The target was a DUF2071 domain-containing protein from Bacillaceae.

Target sequence: MRKRKWPWIARQVWDNLLFMHWPVPYEALRPYVPPPFEIETYDGQAWVSVVLFEANGNGPRGMPGQIPFSSFLELNVRTYVNFNDEPGVYFFSLDADSPVAVRGARTVFSLPYIKADMTFENNKEWRYFESRRTHGGYPEARLSVKYRPLSEKRYYAERGSLTEWLVERYCLWTLKGNNIYKGPIYHTPWDLQKAEADWKMKELTDFTDPSAFKKEPLIQFCKTKKVRFYPFEKYGVAETDFDELRNLKYRSLNR

Starting minibinder sequence: SKEEMAEALAPKVRKALQESGDFSPEETRELAIFLTAFAFVLNGINPTKEEVEEIADIIMRKLRQ

Co-folded model of the target and the binder:
Amino acid sequence: MRKRKWPWIARQVWDNLLFMHWPVPYEALRPYVPPPFEIETYDGQAWVSVVLFEANGNGPRGMPGQIPFSSFLELNVRTYVNFNDEPGVYFFSLDADSPVAVRGARTVFSLPYIKADMTFENNKEWRYFESRRTHGGYPEARLSVKYRPLSEKRYYAERGSLTEWLVERYCLWTLKGNNIYKGPIYHTPWDLQKAEADWKMKELTDFTDPSAFKKEPLIQFCKTKKVRFYPFEKYGVAETDFDELRNLKYRSLNR
Amino acid sequence: SKEEMAEALAPKVRKALQESGDFSPEETRELAIFLTAFAFVLNGINPTKEEVEEIADIIMRKLRQ
Repeated sequence: MRKRKWPWIARQVWDNLLFMHWPVPYEALRPYVPPPFEIETYDGQAWVSVVLFEANGNGPRGMPGQIPFSSFLELNVRTYVNFNDEPGVYFFSLDADSPVAVRGARTVFSLPYIKADMTFENNKEWRYFESRRTHGGYPEARLSVKYRPLSEKRYYAERGSLTEWLVERYCLWTLKGNNIYKGPIYHTPWDLQKAEADWKMKELTDFTDPSAFKKEPLIQFCKTKKVRFYPFEKYGVAETDFDELRNLKYRSLNR
Repeated sequence: SKEEMAEALAPKVRKALQESGDFSPEETRELAIFLTAFAFVLNGINPTKEEVEEIADIIMRKLRQ
């Protein structure tokens, strides 16, 4: 793990996390990932993941438990990129049901947080996650998921495996205008459980090859994970102008 | 100073309200607390609860004008 230049600035606990992953052809995904970021592949395929969880215990460094920020639900769509020889994630969208979280993150971090109405229920046998995007100017994306771990047995991804490559990511890469930013995070390695899910989604991943999402996803569950967020680090300016971006067929999903 | 920070942050809260539609007064104050706390920690400073709340309340007064 690389040394952090700055102390962490925010904490969260991610609870009842579901990973769902699909392989997607590189060419179907390239138009939606900014050109400075290299799309990573595993065994010749790019990958898109839908990840959902409860975000609890939220707060800045220095104020644990004194003024806790409200818990919220998150549903994100991401892919896997490299920049500056450092692997990370690129978020296509970060849906959340807290207007404070949406506006705070958009203001402070320029992340593509999007307002949605969400519910989460856990009846000890099944977890139920529902989401309907309500943010003006975005397609009304929807997700309904019923999911559970298949056993209490925990495992860590094997070194070099697809699962490790998908989940053991420790930064995001993003653009704000033409500025390239890295957002480092820290968490311990994922202690995963095998899981099953019945899911239905609309408009969440329809920007790319929709036939890719008719296949069964790779699925994992994590009961709880503590996460620390670090300040964004600027890595320069993308030197491609808007005409070159159109010639590369890049189409930003963010407004 | 606390007043200077509130002056810098109040426009950011006001802009967020204009773009996001209806925030309750409680949600608006929570956003002011959020932005104030991160203004401190992004400058490497651990704020106290009292500092953050005082600045947030100054922001709320400015928004009501």

All structures and outcomes here were predicted by a model, not measured, and real binding may differ.

The first trial, F23K, ranked far worse than the starting design. Phe23, in a binder loop, had rested against Pro99, Val100 and Arg103 on a target helix, and with lysine there the model could not place the binder with confidence. Lysine lacks the broad ring that covered this patch, and its positive charge was probably unwelcome beside an arginine. The starting design remained the current lead.

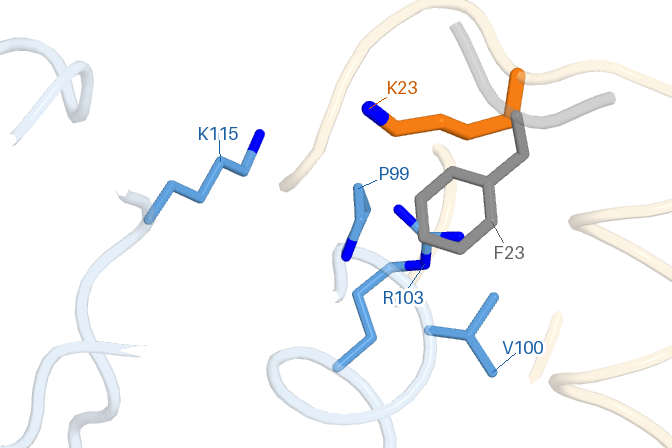
F23K beside target Pro99, Val100 and Arg103, with the old side chain in gray, the new one in orange and target residues in blue. Throughout, dashed lines are the polar contacts of just the one model drawn; the text counts only contacts that most of the models share.

I33F+L35N, both in the binder's second helix, was predicted to be very harmful. Ile33 had only grazed target Ile67, while Leu35 had leaned on target Thr107. No reliable complex emerged after the change. The added bulk at 33 or the swap of a greasy side chain for a polar amide at 35 could have been responsible.

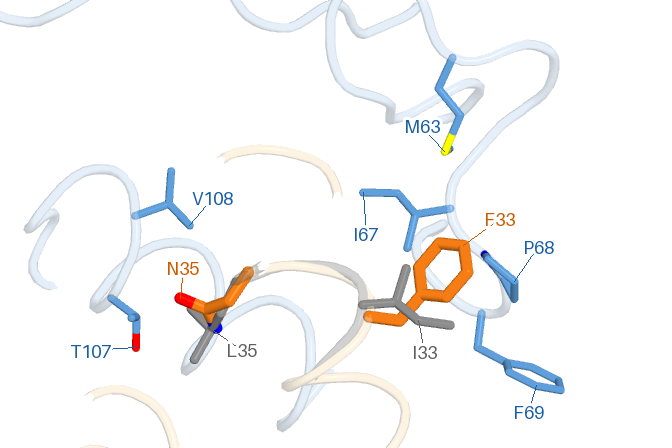
I33F+L35N with target Ile67, Pro68, Thr107 and Val108.

Further along that helix, A37Q was expected to hurt a great deal. The binder's alanine had set its methyl group against target Pro60, whereas the glutamine version had no convincing docked position. A long, polar side chain may have been hard to accommodate where the helix ran so close to the target's loop.

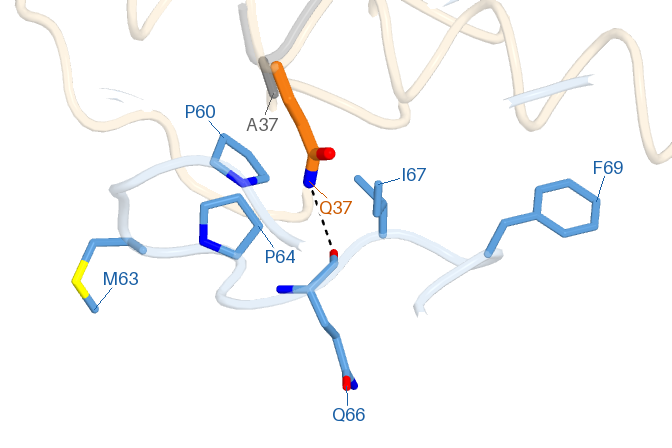
A37Q near target Pro60, Met63 and Phe69.

With I33H+I45V, the design ranked far below the current lead. Neither isoleucine had made much contact: binder Ile33 brushed target Ile67, and Ile45, in the loop after the second helix, brushed target Arg61. Even so, the binder's placement became uncertain. Such light contacts did not explain so large an effect.

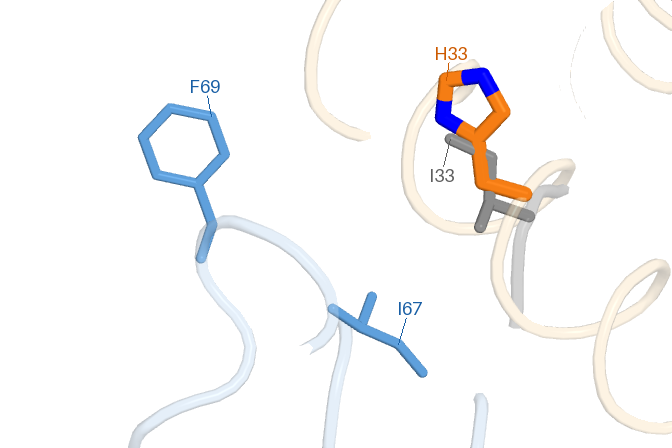
The I33H edit beside target Ile67 and Phe69.

E27V+E30L replaced two glutamates early in the second helix with hydrophobic residues and was predicted to be strongly harmful. Binder Glu30 had lain against target Val100, with Glu27 just reaching target Pro99 and Val100. Greasier side chains might seem a match for those neighbors, but the model no longer settled on a binding mode. The glutamates may have suited a partly exposed edge, or complemented the target's nearby arginines.

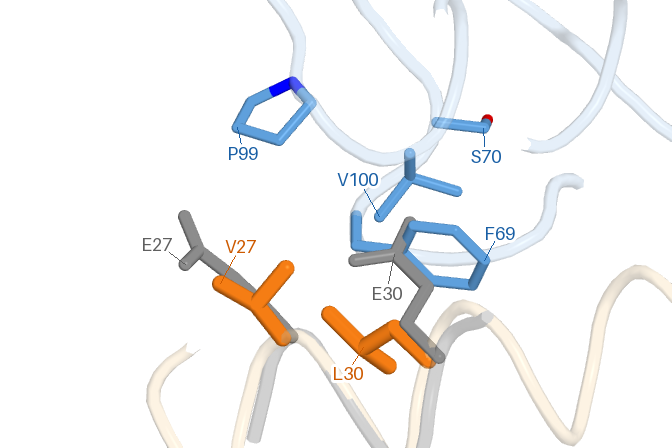
E27V+E30L with target Phe69, Pro99 and Val100.

The next trial, L35F+F38L, ranked much worse. Binder Phe38 had nestled among target Ile9, Ala10, Pro60, Val108 and Phe109, and Leu35 had met target Thr107. Exchanging the two left no trustworthy arrangement of the complex. Since the binder's composition was unchanged, the result suggested that the location of the ring mattered, though either half of the swap could have done the damage.

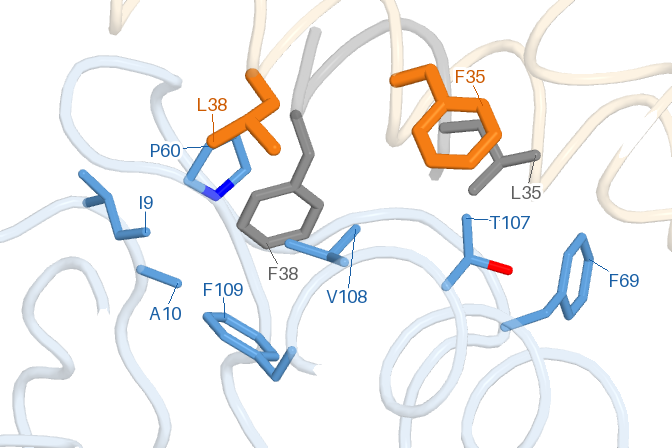
L35F+F38L among target Ile9, Ala10, Pro60, Thr107 and Phe109.

V41Y, near the end of the second helix, was expected to hurt badly. The binder's compact valine had fitted against target Ile9 and Arg61, and with tyrosine the model lost confidence in how the proteins met. The large phenol ring probably needed more room than this spot offered.

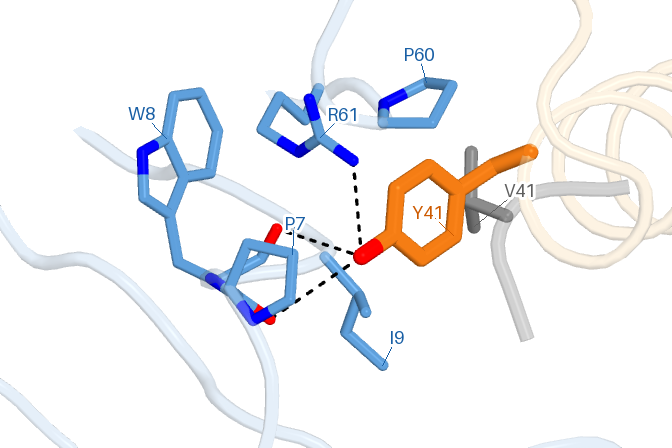
V41Y next to target Ile9, Pro60 and Arg61.

L35I was predicted to be helpful and became the current lead. Where leucine had pressed on target Thr107, isoleucine only skimmed Thr107 and Val108. The gains came elsewhere: binder Ala16 reached target Thr107, Ile33 met target Pro68, and Phe34 met target Phe109, although Phe38 let go of target Val108. Isoleucine branches closer to the backbone, and that change of shape may have let the surrounding residues settle more favorably.

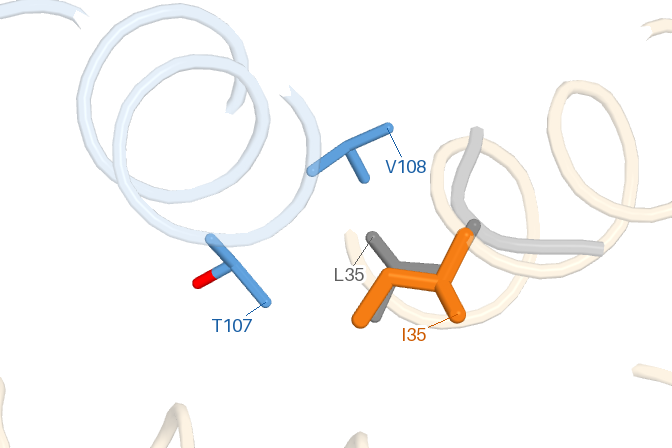
L35I alongside target Thr107 and Val108.

Tried again with Ile35 in place, F23K ranked far worse than the current lead. This time the complex could be interpreted. Lysine gave up the ring's contacts with target Pro99 and Val100 and scarcely reached Arg103. The backbone of binder Asp22 gained a hydrogen bond to target Arg103, and Glu27 moved against target Pro99, but these apparently could not replace the aromatic packing.

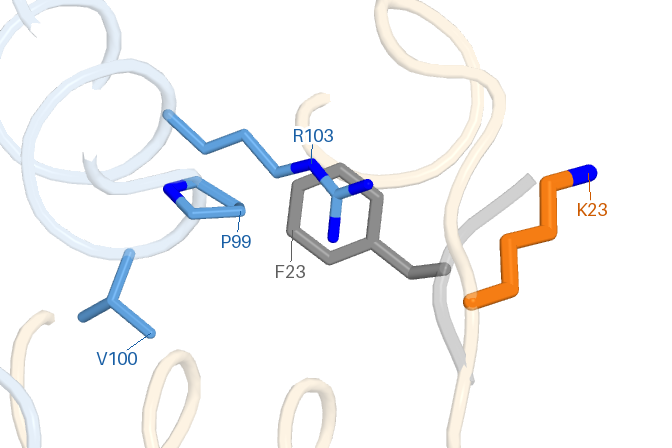
F23K facing target Pro99, Val100 and Arg103.

S20D+K49L, in the binder's first loop and third helix, was expected to help, so both edits joined L35I in the current lead. Ser20 had touched and hydrogen bonded to target Arg103. Asp20 bonded to it through the backbone, as did binder Gly21, while binder Glu19 came to lie along that arginine and gained a salt bridge to target Arg106. Leu49 kept the contact with target Met63 that lysine had made in the L35I design. A more acidic loop plausibly suited the arginines, and leucine the nonpolar methionine, but neither edit was tested alone.

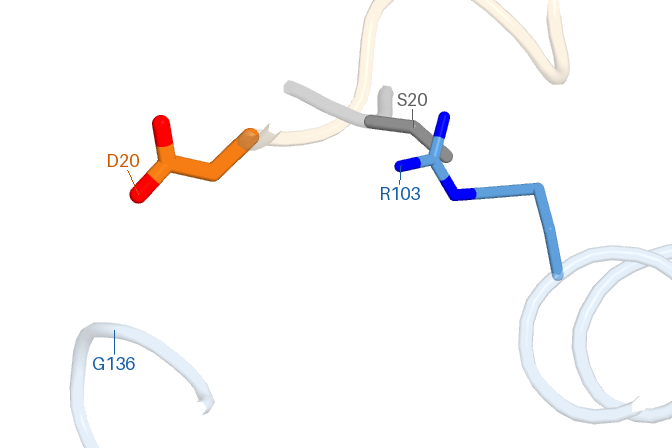
The S20D edit with target Arg103 and Gly136.

F34W, in the middle of the second helix, was predicted to be very harmful. Binder Phe34 had sat among target Phe69, Gly104, Val108 and Phe109. Tryptophan lost Phe69, kept the others and added target Val100, Ala101 and Ala105, while binder Ala37 came away from target Pro60. The larger ring seemed to gain ground on the target's helix at the expense of the fit against its loop.

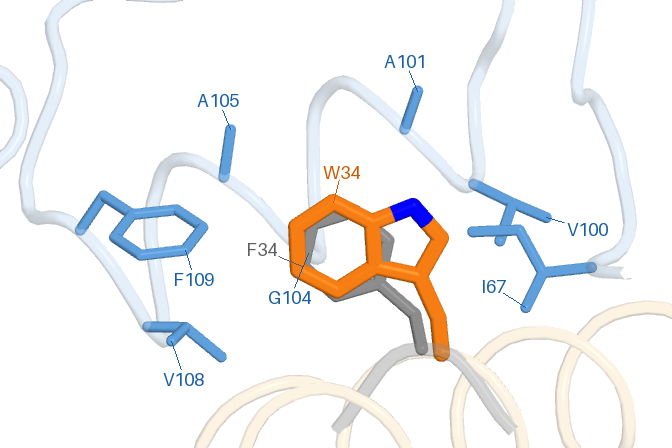
F34W amid target Val100, Ala101, Gly104, Ala105, Val108 and Phe109.

The design carrying V41E ranked far worse. Glutamate retained the valine's contacts with target Ile9 and Pro60, and added a salt bridge to target Arg61 and a hydrogen bond to the backbone of Gly62. However, binder Asn46 lost its own hydrogen bond to that arginine, Leu42 left target Ile9, and Ala37 left target Pro60. The new polar bonds probably did not repay the disturbed packing and the cost of partly burying a charge.

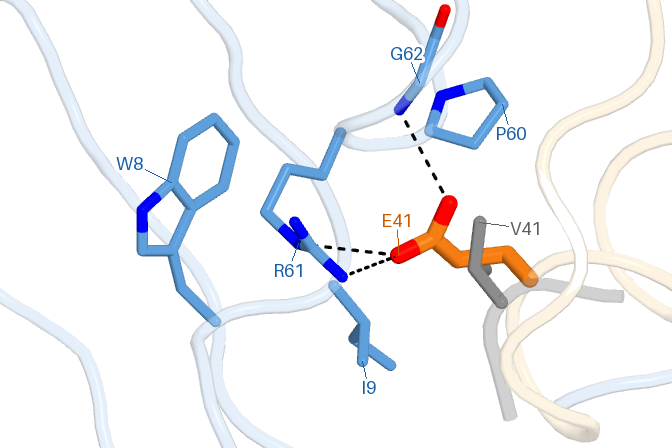
V41E with target Ile9, Pro60, Arg61 and Gly62.

I35N was expected to hurt severely. Both side chains made only glancing contact with target Thr107 and Val108, and the visible loss was binder Lys12 parting from target Thr107. The contacts therefore explained little. Position 35 may have needed a hydrophobic side chain to support the binder's own fold, which would also fit the earlier trial containing L35N.

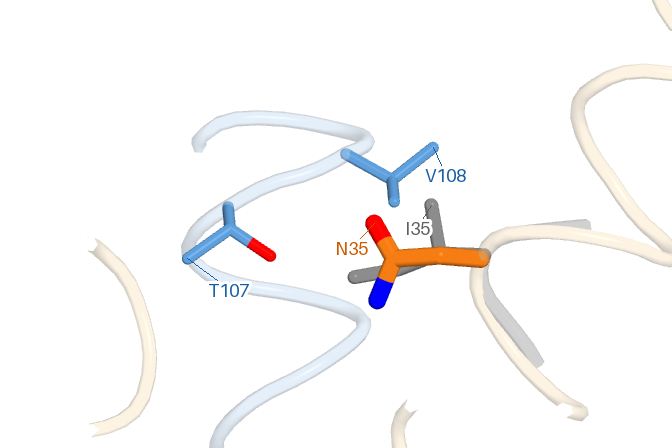
I35N beside target Thr107 and Val108.

I33L+L42S ranked worse than the current lead. Leucine at binder position 33 preserved the contact with target Pro68, but serine at 42 hardly reached target Ile9, which Leu42 had covered. Losing that nonpolar contact at the end of the helix was the likelier cause, although the paired edits left this unproven.

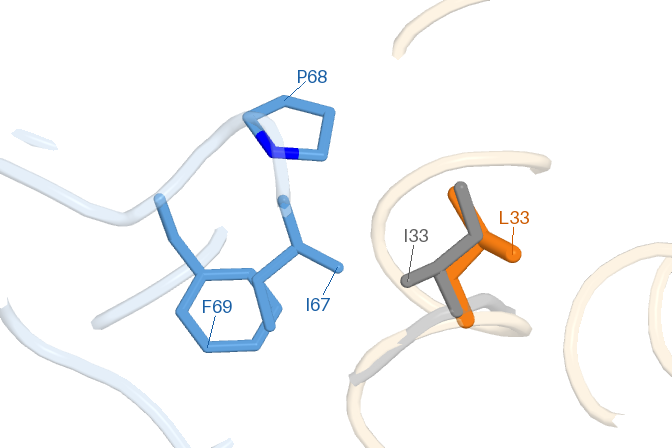
The I33L edit near target Ile67, Pro68 and Phe69.

Replacing two binder phenylalanines in F23M+F38L was predicted to be highly harmful. Met23 held on to target Val100 and Arg103 but not Pro99. Leu38 kept target Phe109 and picked up Val108, yet no longer reached Ala10 or Pro60. Among other shifts, binder Glu19 lost its salt bridge to target Arg103. Both replacements were hydrophobic, so the size and flat shape of a ring appeared to matter at one or both sites.

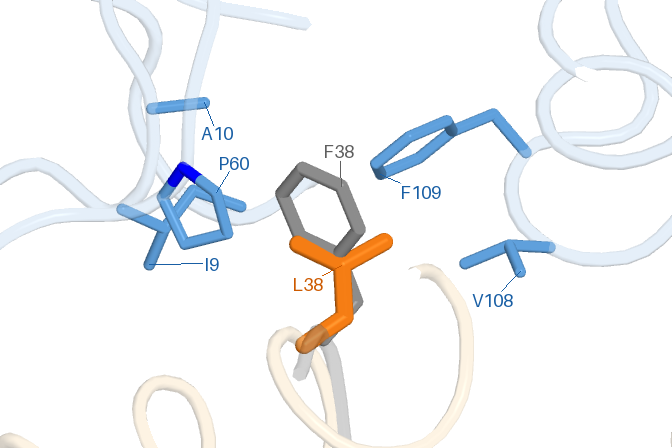
The F38L edit among target Ile9, Ala10, Pro60, Val108 and Phe109.

A37L was expected to hurt. Leucine kept the alanine's contact with target Pro60 and extended to Met63 and Phe69. Meanwhile, binder Phe38 lost target Pro60, Leu42 lost target Ile9, and Asn46 lost its hydrogen bond to target Arg61. Taken with A37Q, this suggested that a larger side chain here propped the end of the helix away from the target.

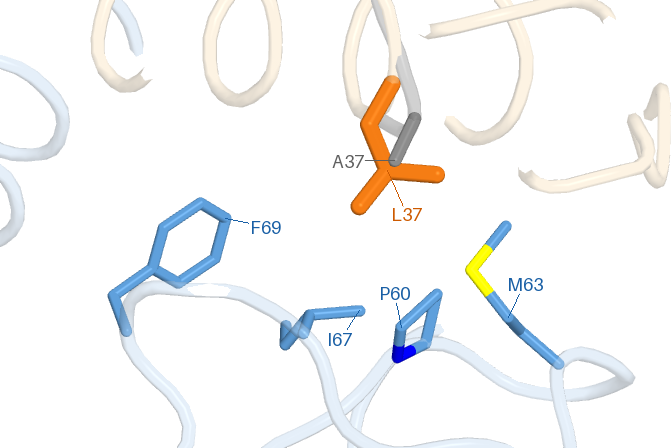
A37L against target Pro60, Met63 and Phe69.

A16Y+P47G ranked much worse. Ala16, in the binder's first helix, had touched target Thr107 and made a backbone hydrogen bond to target Arg103, while Pro47, in the second loop, had lightly met target Met63. The edited binder could not be docked with any certainty. Tyrosine might have crowded the target's helix, or glycine might have loosened a loop that proline had kept stiff.

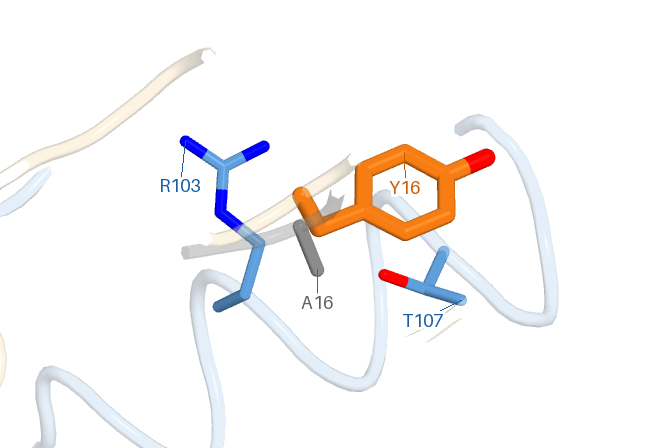
The A16Y edit with target Arg103 and Thr107.

A16S+L17Y, both in the first helix, was predicted to be harmful. Ser16 touched target Arg103 and Thr107, trading the alanine's backbone hydrogen bond to the arginine for a bond to the threonine. Tyr17 made no lasting contact, where leucine had grazed target Arg103. Binder Asp20 exchanged its backbone bond to that arginine for a salt bridge, and Glu19 lost both its packing there and its salt bridge to target Arg106. The rearranged polar network may have been a poorer fit, though either edit could have caused it.

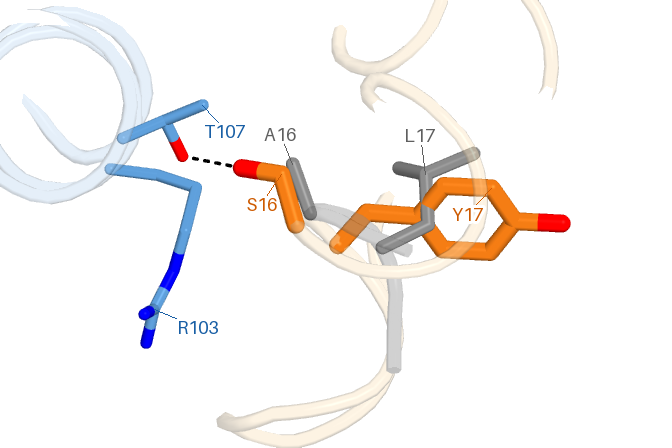
A16S+L17Y alongside target Arg103 and Thr107.

The best design overall carried S20D+L35I+K49L. It ranked far better than the starting design, and its interface was predicted with confidence.

Final sequence: SKEEMAEALAPKVRKALQEDGDFSPEETRELAIFITAFAFVLNGINPTLEEVEEIADIIMRKLRQ

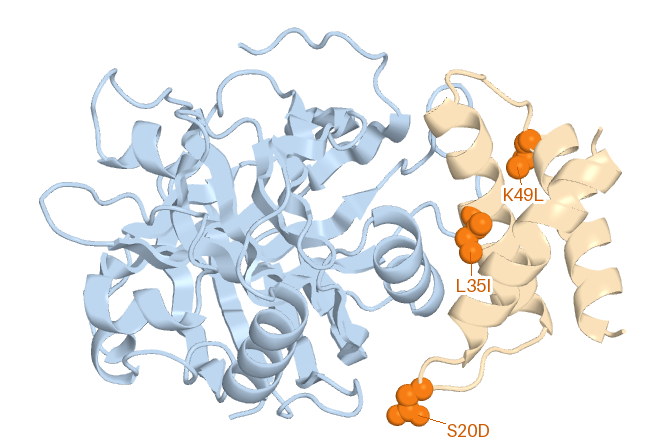
The whole final complex, with the target in pale blue, the binder in pale orange and the side chains changed by S20D+L35I+K49L as orange spheres.

Against this target, the predictions favored a binder helix with a closely fitted hydrophobic face. Binder Phe34 and Phe38 formed its center, spanning target Ala10, Pro60, Phe69, Val108 and Phe109, while Phe23 covered target Pro99, Val100 and Arg103 from the adjoining loop. Around those rings, the preferred binder residues were a small alanine at 37, a compact valine at 41 and isoleucine at 35, probably with leucine at 42 to cover target Ile9.

At the edges, the favored design offered an acidic loop to target Arg103 and Arg106, with salt bridges from binder Glu19 and backbone hydrogen bonds from Ala16, Asp20 and Gly21. On the other side, binder Asn46 bonded to target Arg61, and the nonpolar Leu49 and Val52 met target Met63. Asp20 and Leu49 were supported only as a pair.

The predictions argued against lysine at binder position 23, tryptophan at 34, asparagine at 35, larger residues at 37, and tyrosine or glutamate at 41. Less directly, paired edits argued for keeping Glu27, Glu30 and the ring at 38. Several side chains gained target contacts while their neighbors lost others, and those designs ranked worse, so the predictions favored preserving the fit of the whole face over enlarging any one contact.